Scientist: The target is MsrB, a peptide methionine sulfoxide reductase from Teredinibacter turnerae, and the binder is an antibody Fv.

Target sequence: MSDHNLKDDDYWRSKLTDEEFRICREKGTEMPFSGKYVDTTEAGTYLCRCCNTPLFKSLAKFDAGCGWPSFFEPLEKGVITEEMDTSLGMVRTEIMCEACGCHLGHVFTDGPQPTGLRYCVNSASIQFEEEKNQS

Starting design: VH: EVQLVQSGAEVKKPGSSVKVSCKASGYTFNKFAYSWVRQAPGQGLEWMGVIYIKYRAINYAQKFQGRVTITADESTSTAYMELSSLRSEDTAVYYCARFSPSGDDKRMYWGQGTLVTVSS VL: NFMLTQPHSVSESPGKTVTISCTRSSGSIRSDYVQWYQQRPGSAPTTVIYEFKKRASGVPDRFSGSIDSSSNSASLTISGLKTEDEADYYCQSYEAYKIIMVFGGGTKLTVL

Backbone model:
């Protein structure tokens, strides 16, 4: 099951672009407003870019105005792990894909109802799978 | 072709304000971000702030917070930087610089610079 | 915030190789892309390297960028030095969550 957690950096470098690897595997952050999902409004599911585990649904996505895709909750309990991240001058909570350890970004407590949470996610860490439209 | 043309040199007295313009041509103005960077004589580059046009997001360097105002006019494809309460230490060349937050070419393109001299 | 530290000056003979370092004071050098700018006297800066190691269009392949996680630094390397390479060189990075650009102090390259 956790085969993805056993993969080394060489494996991920072969699967990911340099930018995706820097973000997903080296805990980098993409430029604000640079990601392809900042403005996405289509219905669908956001998958882990590394392992394709479903992480967020479009229904939980909201416009935070912060420069990164934002969600008020994960798709289901347990798909995202959290770790304390103590950077100079602030305390943040890192979020990662439970299945493969992909760095996603950080979660904050300034989000909207119903959760009060803002999952601030790099577009490079996720892949959108559009729900089949009926147009 | 991408071009950033800045307003001409200015001589200002201490305590006054200066507003420098940066007119963009050859591309869609609102798809980019614009930084302002200054360089005092014989000194290095000093970032002042940025505006992301499409998102109307603005951020200032802490050193200039309260004295700098960055704005843009989409109808004229022009970004502006205004620095108030000028001091002799504000004598510098002021550059605007454009970059795309997304896309294939994320290089920074620089205007020609505007010399602002603050003297009593 | 973090600082980017560059040597104040470097010099080298034509045809030789020079490396200019850019050391990040806190947080990982890999967290945020590093750019390199060249500034000749009296001119605006121009981009030579972006996103750690990508050469800007028109920049000769004797210019290269690299990073080293163990020293927490980025480097600009210029091989086959030419007299026209004499300029000031700046590294620049970002503090992503604050939408802040950070410039190194600059390095004056003299070609003797």
């Amino acid at each position: 099951m956790s085969d993805h957690n056993l993969k080394d950096d060489d494996y991920w470098r072969s699967k990911l672009t340099d930018e995706e690897f820097r973000i997903c595997r080296e805990k980098g952050t993409e430029m604000p407003f640079s990601g392809k999902y900042v403005d996405t409004t289509e219905a669908g599911t956001y998958l882990c870019r590394c392992c394709n585990t479903p992480l967020f649904k479009s229904l939980a996505k909201f416009d935070a105005g912060c420069g990164w895709p934002s969600f008020f909750e994960p798709l289901e309990k347990g798909v995202i792990t959290e770790e304390m991240d103590t950077s100079l001058g602030m305390v943040r909570t890192e979020i990662m894909c439970e299945a493969c350890g992909c760095h996603l970004g950080h979660v904050f407590t300034d989000g909207p109802q119903p959760t009060g949470l803002r999952y601030c996610v790099n577009s490079a860490s996720i892949q959108f799978e559009e729900e089949k439209n009926q147009s | 072709e991408v071009q950033l043309v800045q307003s001409g040199a200015e001589v200002k007295k201490p305590g006054s304000s200066v507003k420098v313009s940066c007119k963009a041509s050859g591309y869609t103005f609102n798809k980019f971000a614009y930084s302002w960077v200054r360089q005092a004589p014989g000194q290095g580059l000093e970032w002042m702030g940025v505006i992301y046009i499409k998102y109307r997001a603005i951020n200032y360097a802490q050193k200039f917070q309260g004295r700098v105002t960055i704005t843009a006019d989409e109808s004229t494809s022009t970004a502006y930087m205004e620095l108030s309460s000028l001091r002799s230490e504000d004598t510098a060349v002021y550059y605007c610089a454009r970059f795309s937050p997304s896309g294939d070419d994320k290089r920074m393109y620089w205007g020609q610079g505007t010399l602002v001299t603050v003297s009593s | 915030n973090f600082m980017l530290t560059q040597p104040h000056s470097v010099s080298e003979s034509p045809g030789k190789t020079v490396t200019i370092s850019c050391t990040r004071s806190s947080g990982s050098i890999r967290s945020d892309y590093v750019q390199w700018y060249q500034q000749r006297p009296g001119s605006a800066p121009t981009t030579v390297i972006y996103e750690f190691k990508k050469r800007a269009s028109g920049v000769p392949d004797r210019f290269s960028g690299s990073i080293d996680s163990s020293s927490n630094s980025a480097s600009l390397t210029i091989s086959g030095l030419k007299t026209e390479d004499e300029a000031d060189y700046y590294c620049q990075s970002y503090e992503a969550y604050k939408i802040i650009m950070v410039f190194g102090g600059g390095t004056k390259l003299t070609v003797l």

Where does the antibody sit?

Colleague: Its heavy chain covers a target loop around Met31 and Phe33. Its light chain reaches from the target helix carrying Glu19, Arg22 and Glu26 to a patch around Trp68 and His106. All structures and outcomes here come from computation, not laboratory measurement. Numbering is sequential along each chain, and antibody residues are marked heavy or light.

Scientist: Each step changes the template, meaning the best design so far. What does the swap light I99L do in CDR-L3?

Colleague: Predicted binding is stronger, so this becomes the template. Leucine rests on target Pro32 as isoleucine does, and heavy Tyr52 now reaches that proline too. The different branching may let the loops settle around it.

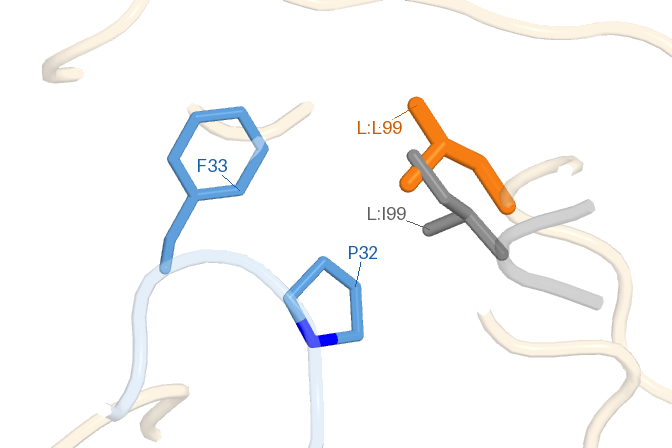
Light I99L beside target Pro32 and Phe33, with the old side chain gray, the new one orange and target residues blue. Dashes in these pictures mark polar contacts in a single prediction; a bond that most other predictions lack is treated as absent in the text.

Scientist: And light Y94D + Y97F, in the same loop?

Colleague: The pair is predicted to be helpful and is kept. Light Asp94 gives up tyrosine's contact with target Met31. Light Phe97 loses the hydrogen bond to target His106 and contact with Arg92, but stays against Trp68 and His106 while adding Gly105, Phe108 and Asn122. A plain ring may suit this partly aromatic patch, though neither swap is isolated here.

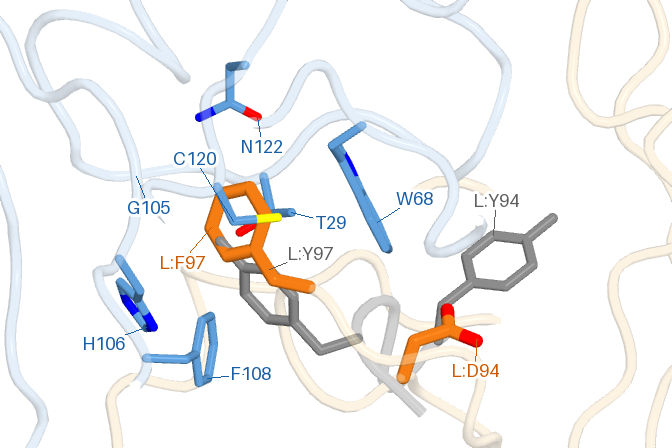
Light Y94D + Y97F, with target residues including Trp68, His106 and Phe108.

Scientist: What about light R30I in CDR-L1?

Colleague: Predicted binding is about the same, and the template stays. The salt bridge to target Glu26 goes, while isoleucine lies against Arg22 and Glu26 and hydrogen-bonds to Arg22 through its backbone. The exchange seems even.

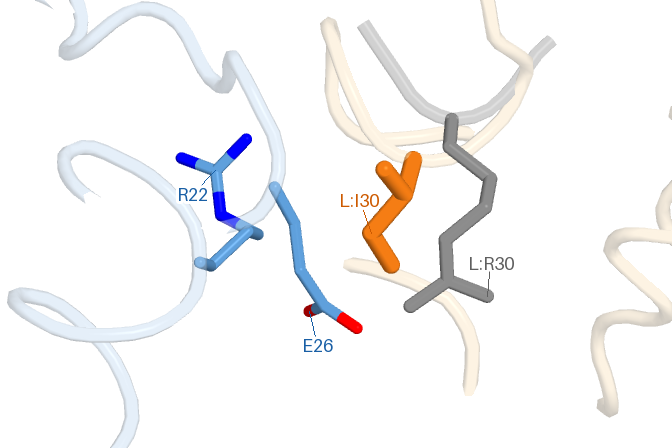
Light R30I beside target Arg22 and Glu26.

Scientist: How does heavy S102T + light S31Y + light L99I fare?

Colleague: It strengthens predicted binding, and all three carry forward. Heavy Thr102 in CDR-H3 sits against target Ser34, which serine only grazes. Light Tyr31 keeps a backbone hydrogen bond to target Thr29 and adds contact with Lys27. Light Ile99 retains target Pro32 but loses Trp68. Elsewhere, heavy Lys54 regains a salt bridge to target Asp39. Fuller packing may explain the gain, but the credit cannot be divided.

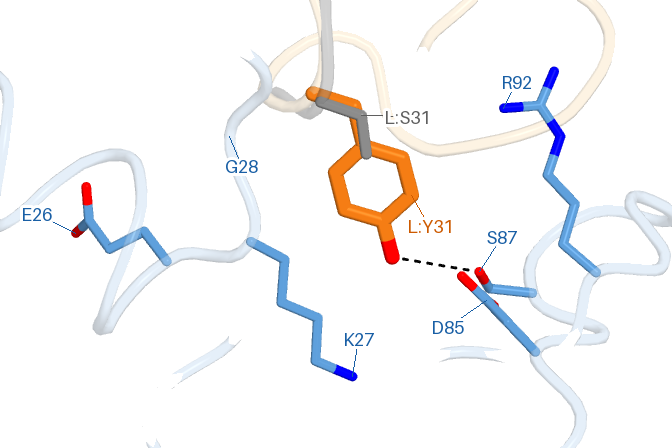
Light S31Y near target Glu26, Lys27 and Gly28.

Scientist: What if light F97Y alone restores the hydroxyl?

Colleague: That is predicted to be harmful, so light Phe97 stays. Tyrosine keeps most of the ring contacts and even hydrogen-bonds to target His103 and Asn122. Perhaps those bonds fail to repay the cost of taking a hydroxyl out of water.

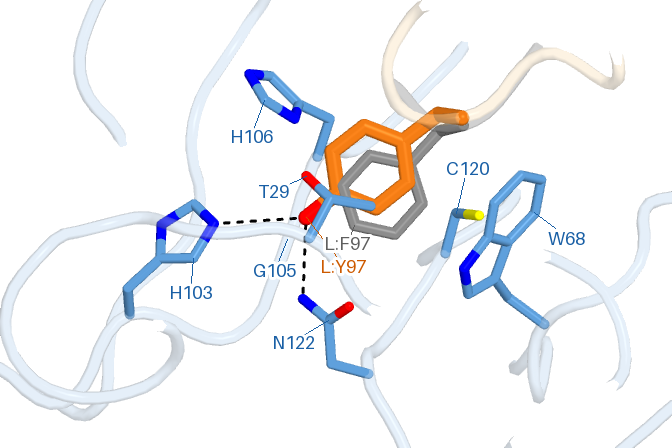
Light F97Y among target Trp68, His103, His106 and Asn122.

Scientist: And light F97M?

Colleague: Predicted binding is probably weaker, and the swap is dropped. Methionine touches target Thr29, His106 and Phe108 but misses Trp68, Gly105, Cys120 and Asn122. A flexible chain may fill this space less well than a flat ring.

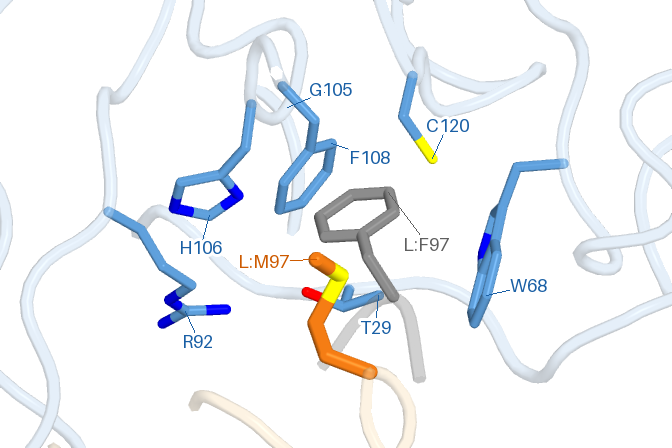
Light F97M near target Thr29, Trp68, His106 and Phe108.

Scientist: What comes of light Y31S + F97Y + I99K?

Colleague: Weaker predicted binding, so the template holds. Light Ser31 loses target Lys27, and light Tyr97 hydrogen-bonds to target His106 but leaves Thr29, Gly105, Cys120 and Asn122. Light Lys99 keeps target Pro32, adds Phe33 and bonds to the Cys66 backbone. The new polar contacts apparently do not cover the losses.

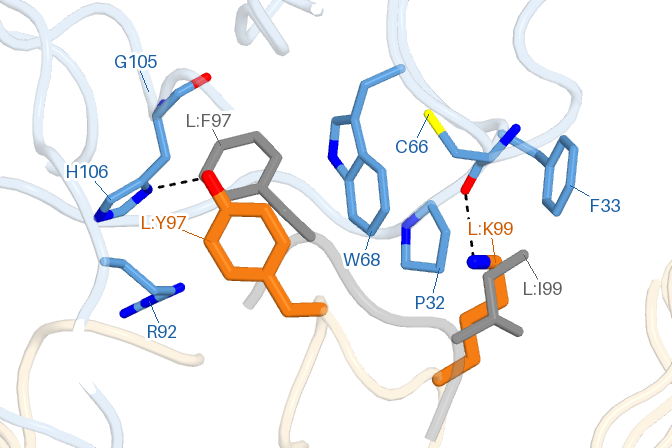
Light F97Y + I99K with target Pro32, Cys66, Trp68 and His106.

Scientist: How about heavy K106R, in CDR-H3, + light R30I?

Colleague: The pair is predicted to be harmless but brings no gain, so it is not adopted. Heavy Arg106 lies on target Met31 as lysine does. Light Ile30 again meets target Arg22 and Glu26, while heavy Lys54 and Tyr55 lose target Asp39, possibly cancelling any benefit.

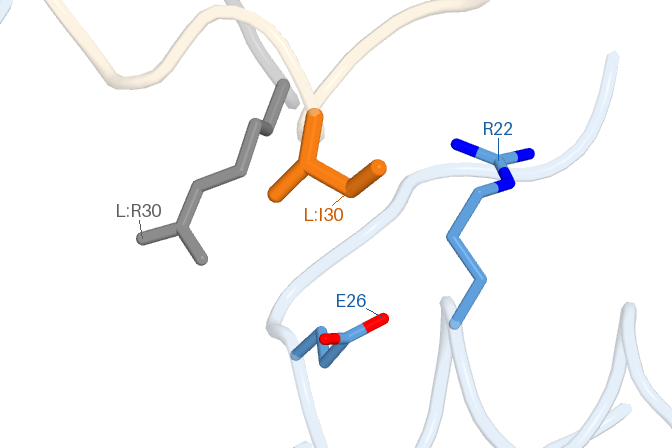
Light R30I next to target Arg22 and Glu26.

Scientist: What happens with heavy A57N + heavy K106E + light F97H?

Colleague: Predicted binding weakens, and none is kept. Heavy Asn57 in CDR-H2 still touches target Phe33, but heavy Glu106 lets go of target Met31. Light His97 leaves the target's Trp68 patch entirely and touches Met90. Histidine may be too polar for that patch, though the other swaps could share the blame.

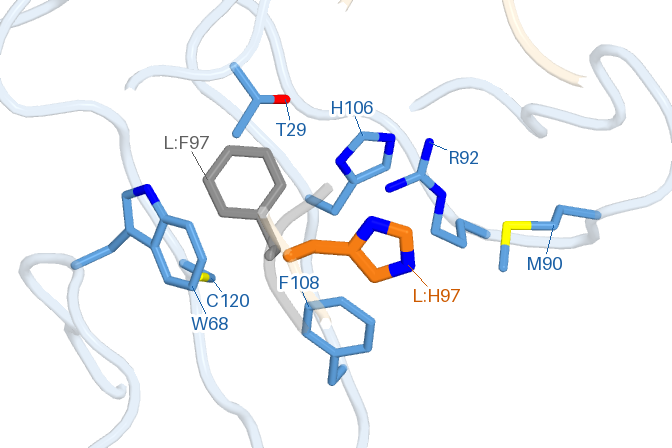
Light F97H with target Trp68, Met90 and His106.

Scientist: And heavy A57S + K106R?

Colleague: The prediction hardly moves, so the template is unchanged. Heavy Ser57 preserves the contact with target Phe33, and heavy Arg106 the one with target Met31, as befits conservative swaps. Light Ser26 gains hydrogen bonds to the target backbone, while heavy Lys54 loses its salt bridge.

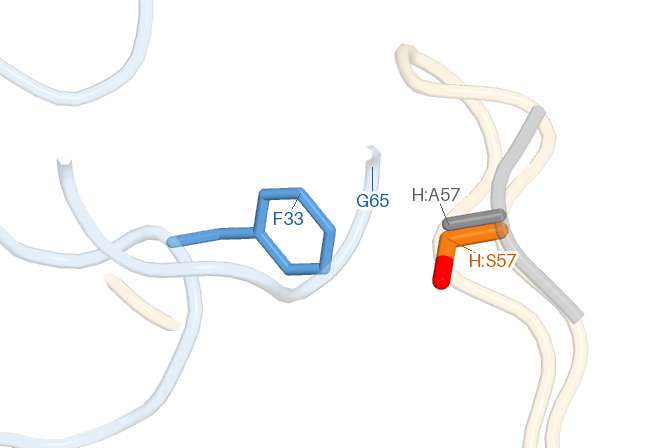
Heavy A57S near target Phe33 and Gly65.

Scientist: What about light Y31S + F97Y, leaving light Ile99 in place?

Colleague: Predicted binding is far weaker, and the pair is discarded. Light Ser31 gives up target Lys27, and light Tyr97 bonds to target His106 but loses Trp68, Gly105 and Asn122. The drop exceeds that for light F97Y alone, suggesting that light Tyr31 contributes. It also suggests that light Lys99 softens the loss in the earlier triple swap.

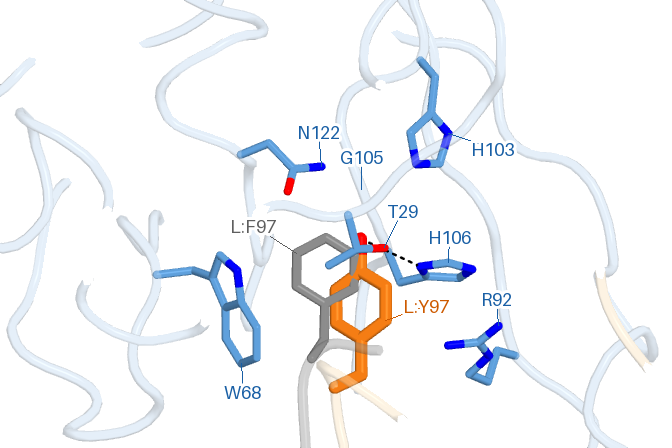
Light F97Y beside target Thr29, Trp68 and His106.

Scientist: What does light Y33N do in CDR-L1?

Colleague: It is predicted to be harmless, though the template keeps tyrosine. Asparagine retains a hydrogen bond to target Glu19, but loses the bond to Arg22 and the ring's packing against both. That ring seems dispensable at the helix.

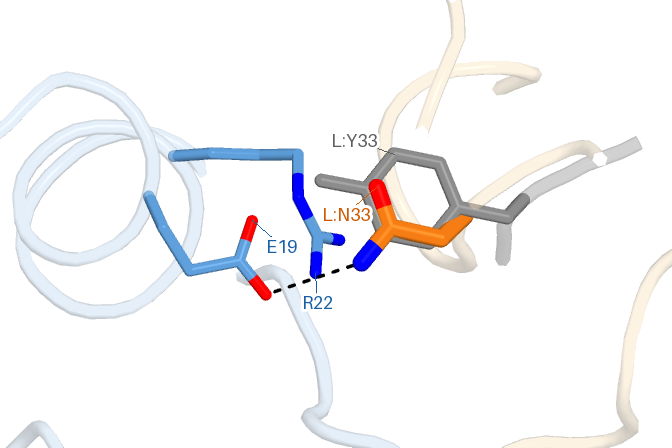
Light Y33N facing target Glu19 and Arg22.

Scientist: And heavy T102S + light K98L?

Colleague: Together they are predicted to be harmful and are left out. Heavy Ser102 still meets target Ser34. Light Leu98 in CDR-L3 removes a positive charge near target Arg92 and touches Leu88, which looks attractive locally. But the antibody shifts, losing heavy-chain contacts with target Asp39 and Met31, and that may outweigh the relief.

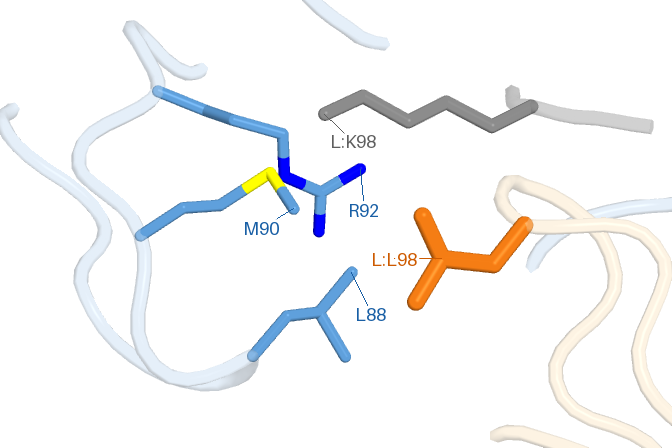
Light K98L near target Leu88, Met90 and Arg92.

Scientist: How does heavy Y52L + light I99V turn out?

Colleague: Much weaker in predicted binding, so both are dropped. Heavy Leu52 in CDR-H2 keeps target Phe33 but trades Pro32 for Cys66, while light Val99 keeps target Pro32 and adds Trp68. Other heavy-chain contacts with target Phe33, Ser34 and Asp39 disappear. Shrinking both side chains beside the proline may unsettle the fit along this loop.

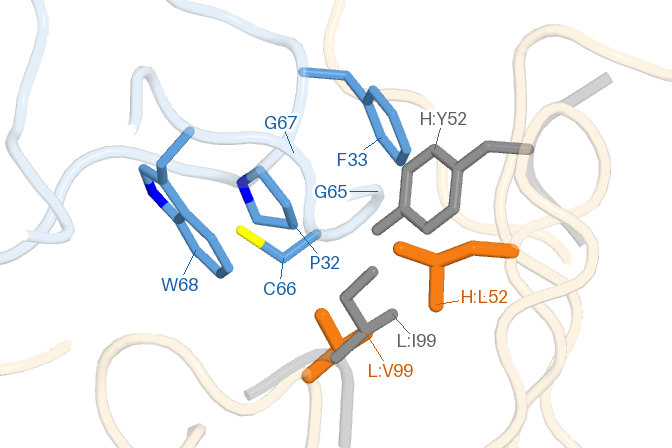
Heavy Y52L + light I99V around target Pro32, Phe33, Cys66 and Trp68.

Scientist: What of heavy Y55K + light R30D + light D32L?

Colleague: This step weakens predicted binding and is not kept. Heavy Lys55 forms a salt bridge with target Asp39, but neighbouring heavy Lys54 loses its own, so the bridge seems merely to move. Light Asp30, like the arginine, only skims the target, and light Leu32 makes firmer contact with target Thr29. Heavy Phe99 and Lys106 both lose target Met31, which may be the cost.

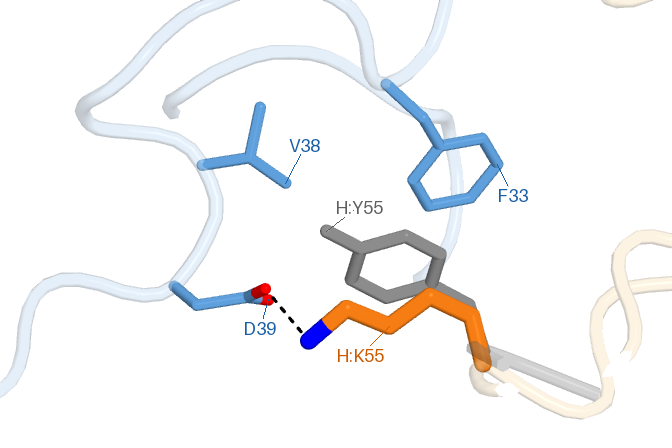
Heavy Y55K beside target Phe33, Val38 and Asp39.

Scientist: And heavy P101A + heavy T102Y + light D32S?

Colleague: The set is predicted to be harmful, so the template stands. Heavy Ala101 touches target Met31 and Ser34 in place of Phe33. Heavy Tyr102 adds hydrogen bonds to the target backbone at Phe33 and Gly35, and light Ser32 remains peripheral. The contacts do not readily explain the loss, though removing proline may loosen CDR-H3.

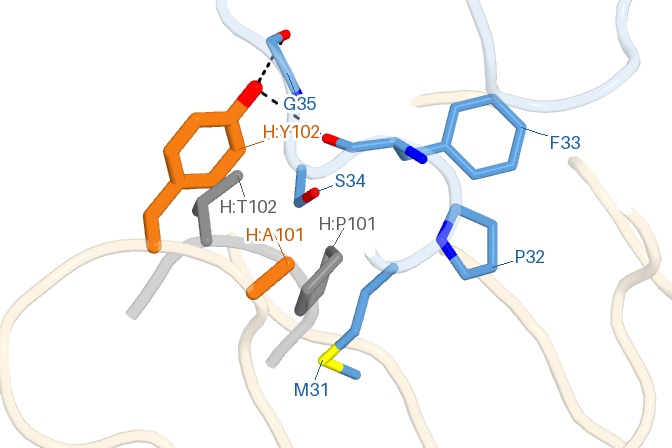
Heavy P101A + T102Y along target Met31 to Gly35.

Scientist: What about heavy T102N by itself?

Colleague: Predicted binding is weaker, and threonine stays. Asparagine still contacts target Ser34, but heavy Lys106 loses target Met31. Threonine's compact, branched shape may position the loop better, which fits the losses in steps placing serine or tyrosine here.

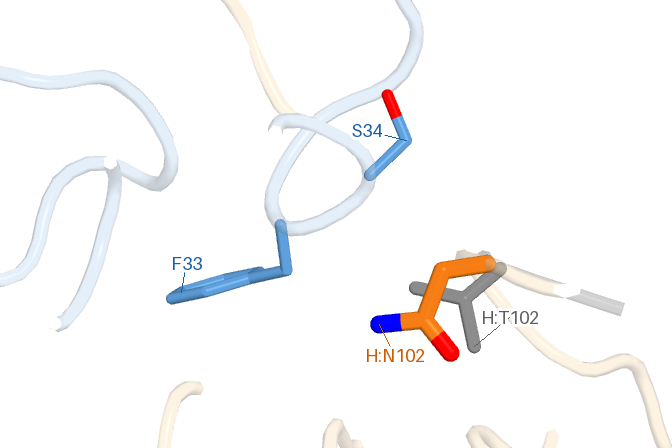
Heavy T102N next to target Phe33 and Ser34.

Scientist: How does heavy K106R + light R30I + light D94Y do?

Colleague: Predicted binding is stronger, making this the template. Heavy Arg106 keeps target Met31 and adds a salt bridge to Glu19. Light Ile30 settles against target Arg22 and Glu26, and light Tyr94 brushes target Met31, where aspartate makes no lasting contact. The first two swaps are neutral as a pair, so the tyrosine appears to tip the balance. Its contact is so slight that the effect may be indirect.

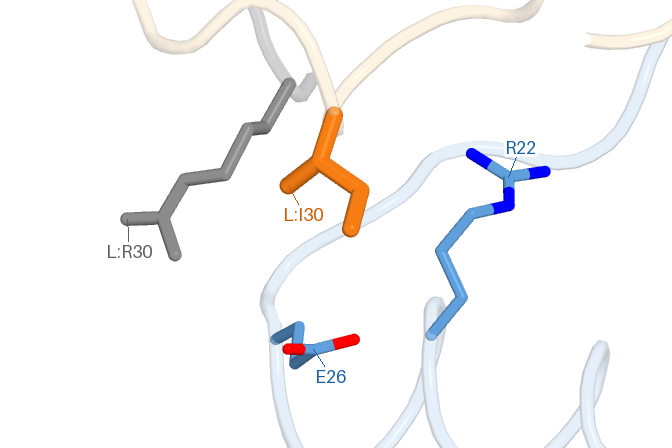
Light R30I alongside target Arg22 and Glu26.

Scientist: And heavy A57S on this template?

Colleague: It is predicted to be slightly helpful and is kept. Serine lies against target Phe33 just as alanine does, so the contacts leave this small gain unexplained.

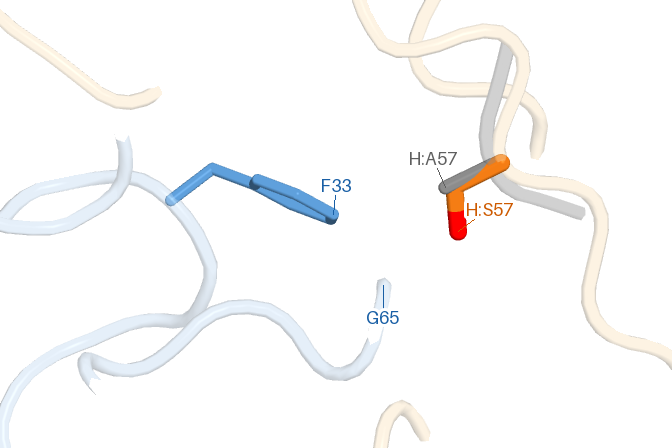
Heavy A57S beside target Phe33 and Gly65.

Scientist: Which design is best overall?

Colleague: That one, with far stronger predicted binding than the start and a confidently modelled interface. It carries heavy A57S + S102T + K106R and light R30I + S31Y + Y97F. Light Tyr94 and Ile99 are back to their starting identities.

Final design: VH: EVQLVQSGAEVKKPGSSVKVSCKASGYTFNKFAYSWVRQAPGQGLEWMGVIYIKYRSINYAQKFQGRVTITADESTSTAYMELSSLRSEDTAVYYCARFSPTGDDRRMYWGQGTLVTVSS VL: NFMLTQPHSVSESPGKTVTISCTRSSGSIIYDYVQWYQQRPGSAPTTVIYEFKKRASGVPDRFSGSIDSSSNSASLTISGLKTEDEADYYCQSYEAFKIIMVFGGGTKLTVL

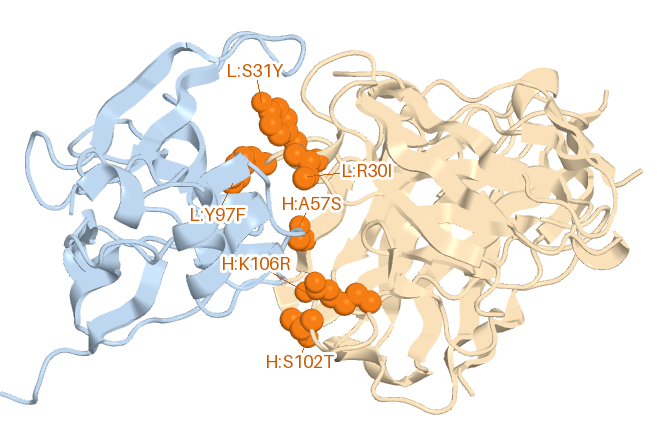
The whole final complex, with the target pale blue, the binder pale orange and side chains that differ from the start as orange spheres.

Scientist: So what does this target want from a binder?

Colleague: The predictions most clearly favor a plain aromatic ring, light Phe97, against target Trp68, His106 and Cys120. Tyrosine fares worse there, methionine probably does, and histidine leaves the patch in a losing combination.

Along the target loop from Met31 to Ser34, they favor aromatic and nonpolar cover from heavy Tyr52, Tyr55, Phe99 and Pro101 and light Tyr94 and Ile99, although that evidence comes mostly from contacts and combined swaps, and light Leu99 also serves. Compact heavy Thr102 suits target Ser34, and small heavy Ser57 fits beside target Phe33.

Around the target helix, they favor light Tyr31 on target Lys27 and accept light Ile30, while light Tyr33 can give way to asparagine. Positive heavy Arg106 and Lys54 pair with target Glu19 and Asp39, respectively.

They argue against shrinking heavy Tyr52 and light Ile99 together, and against giving up established packing for an extra hydrogen bond or a tidier arrangement of charges.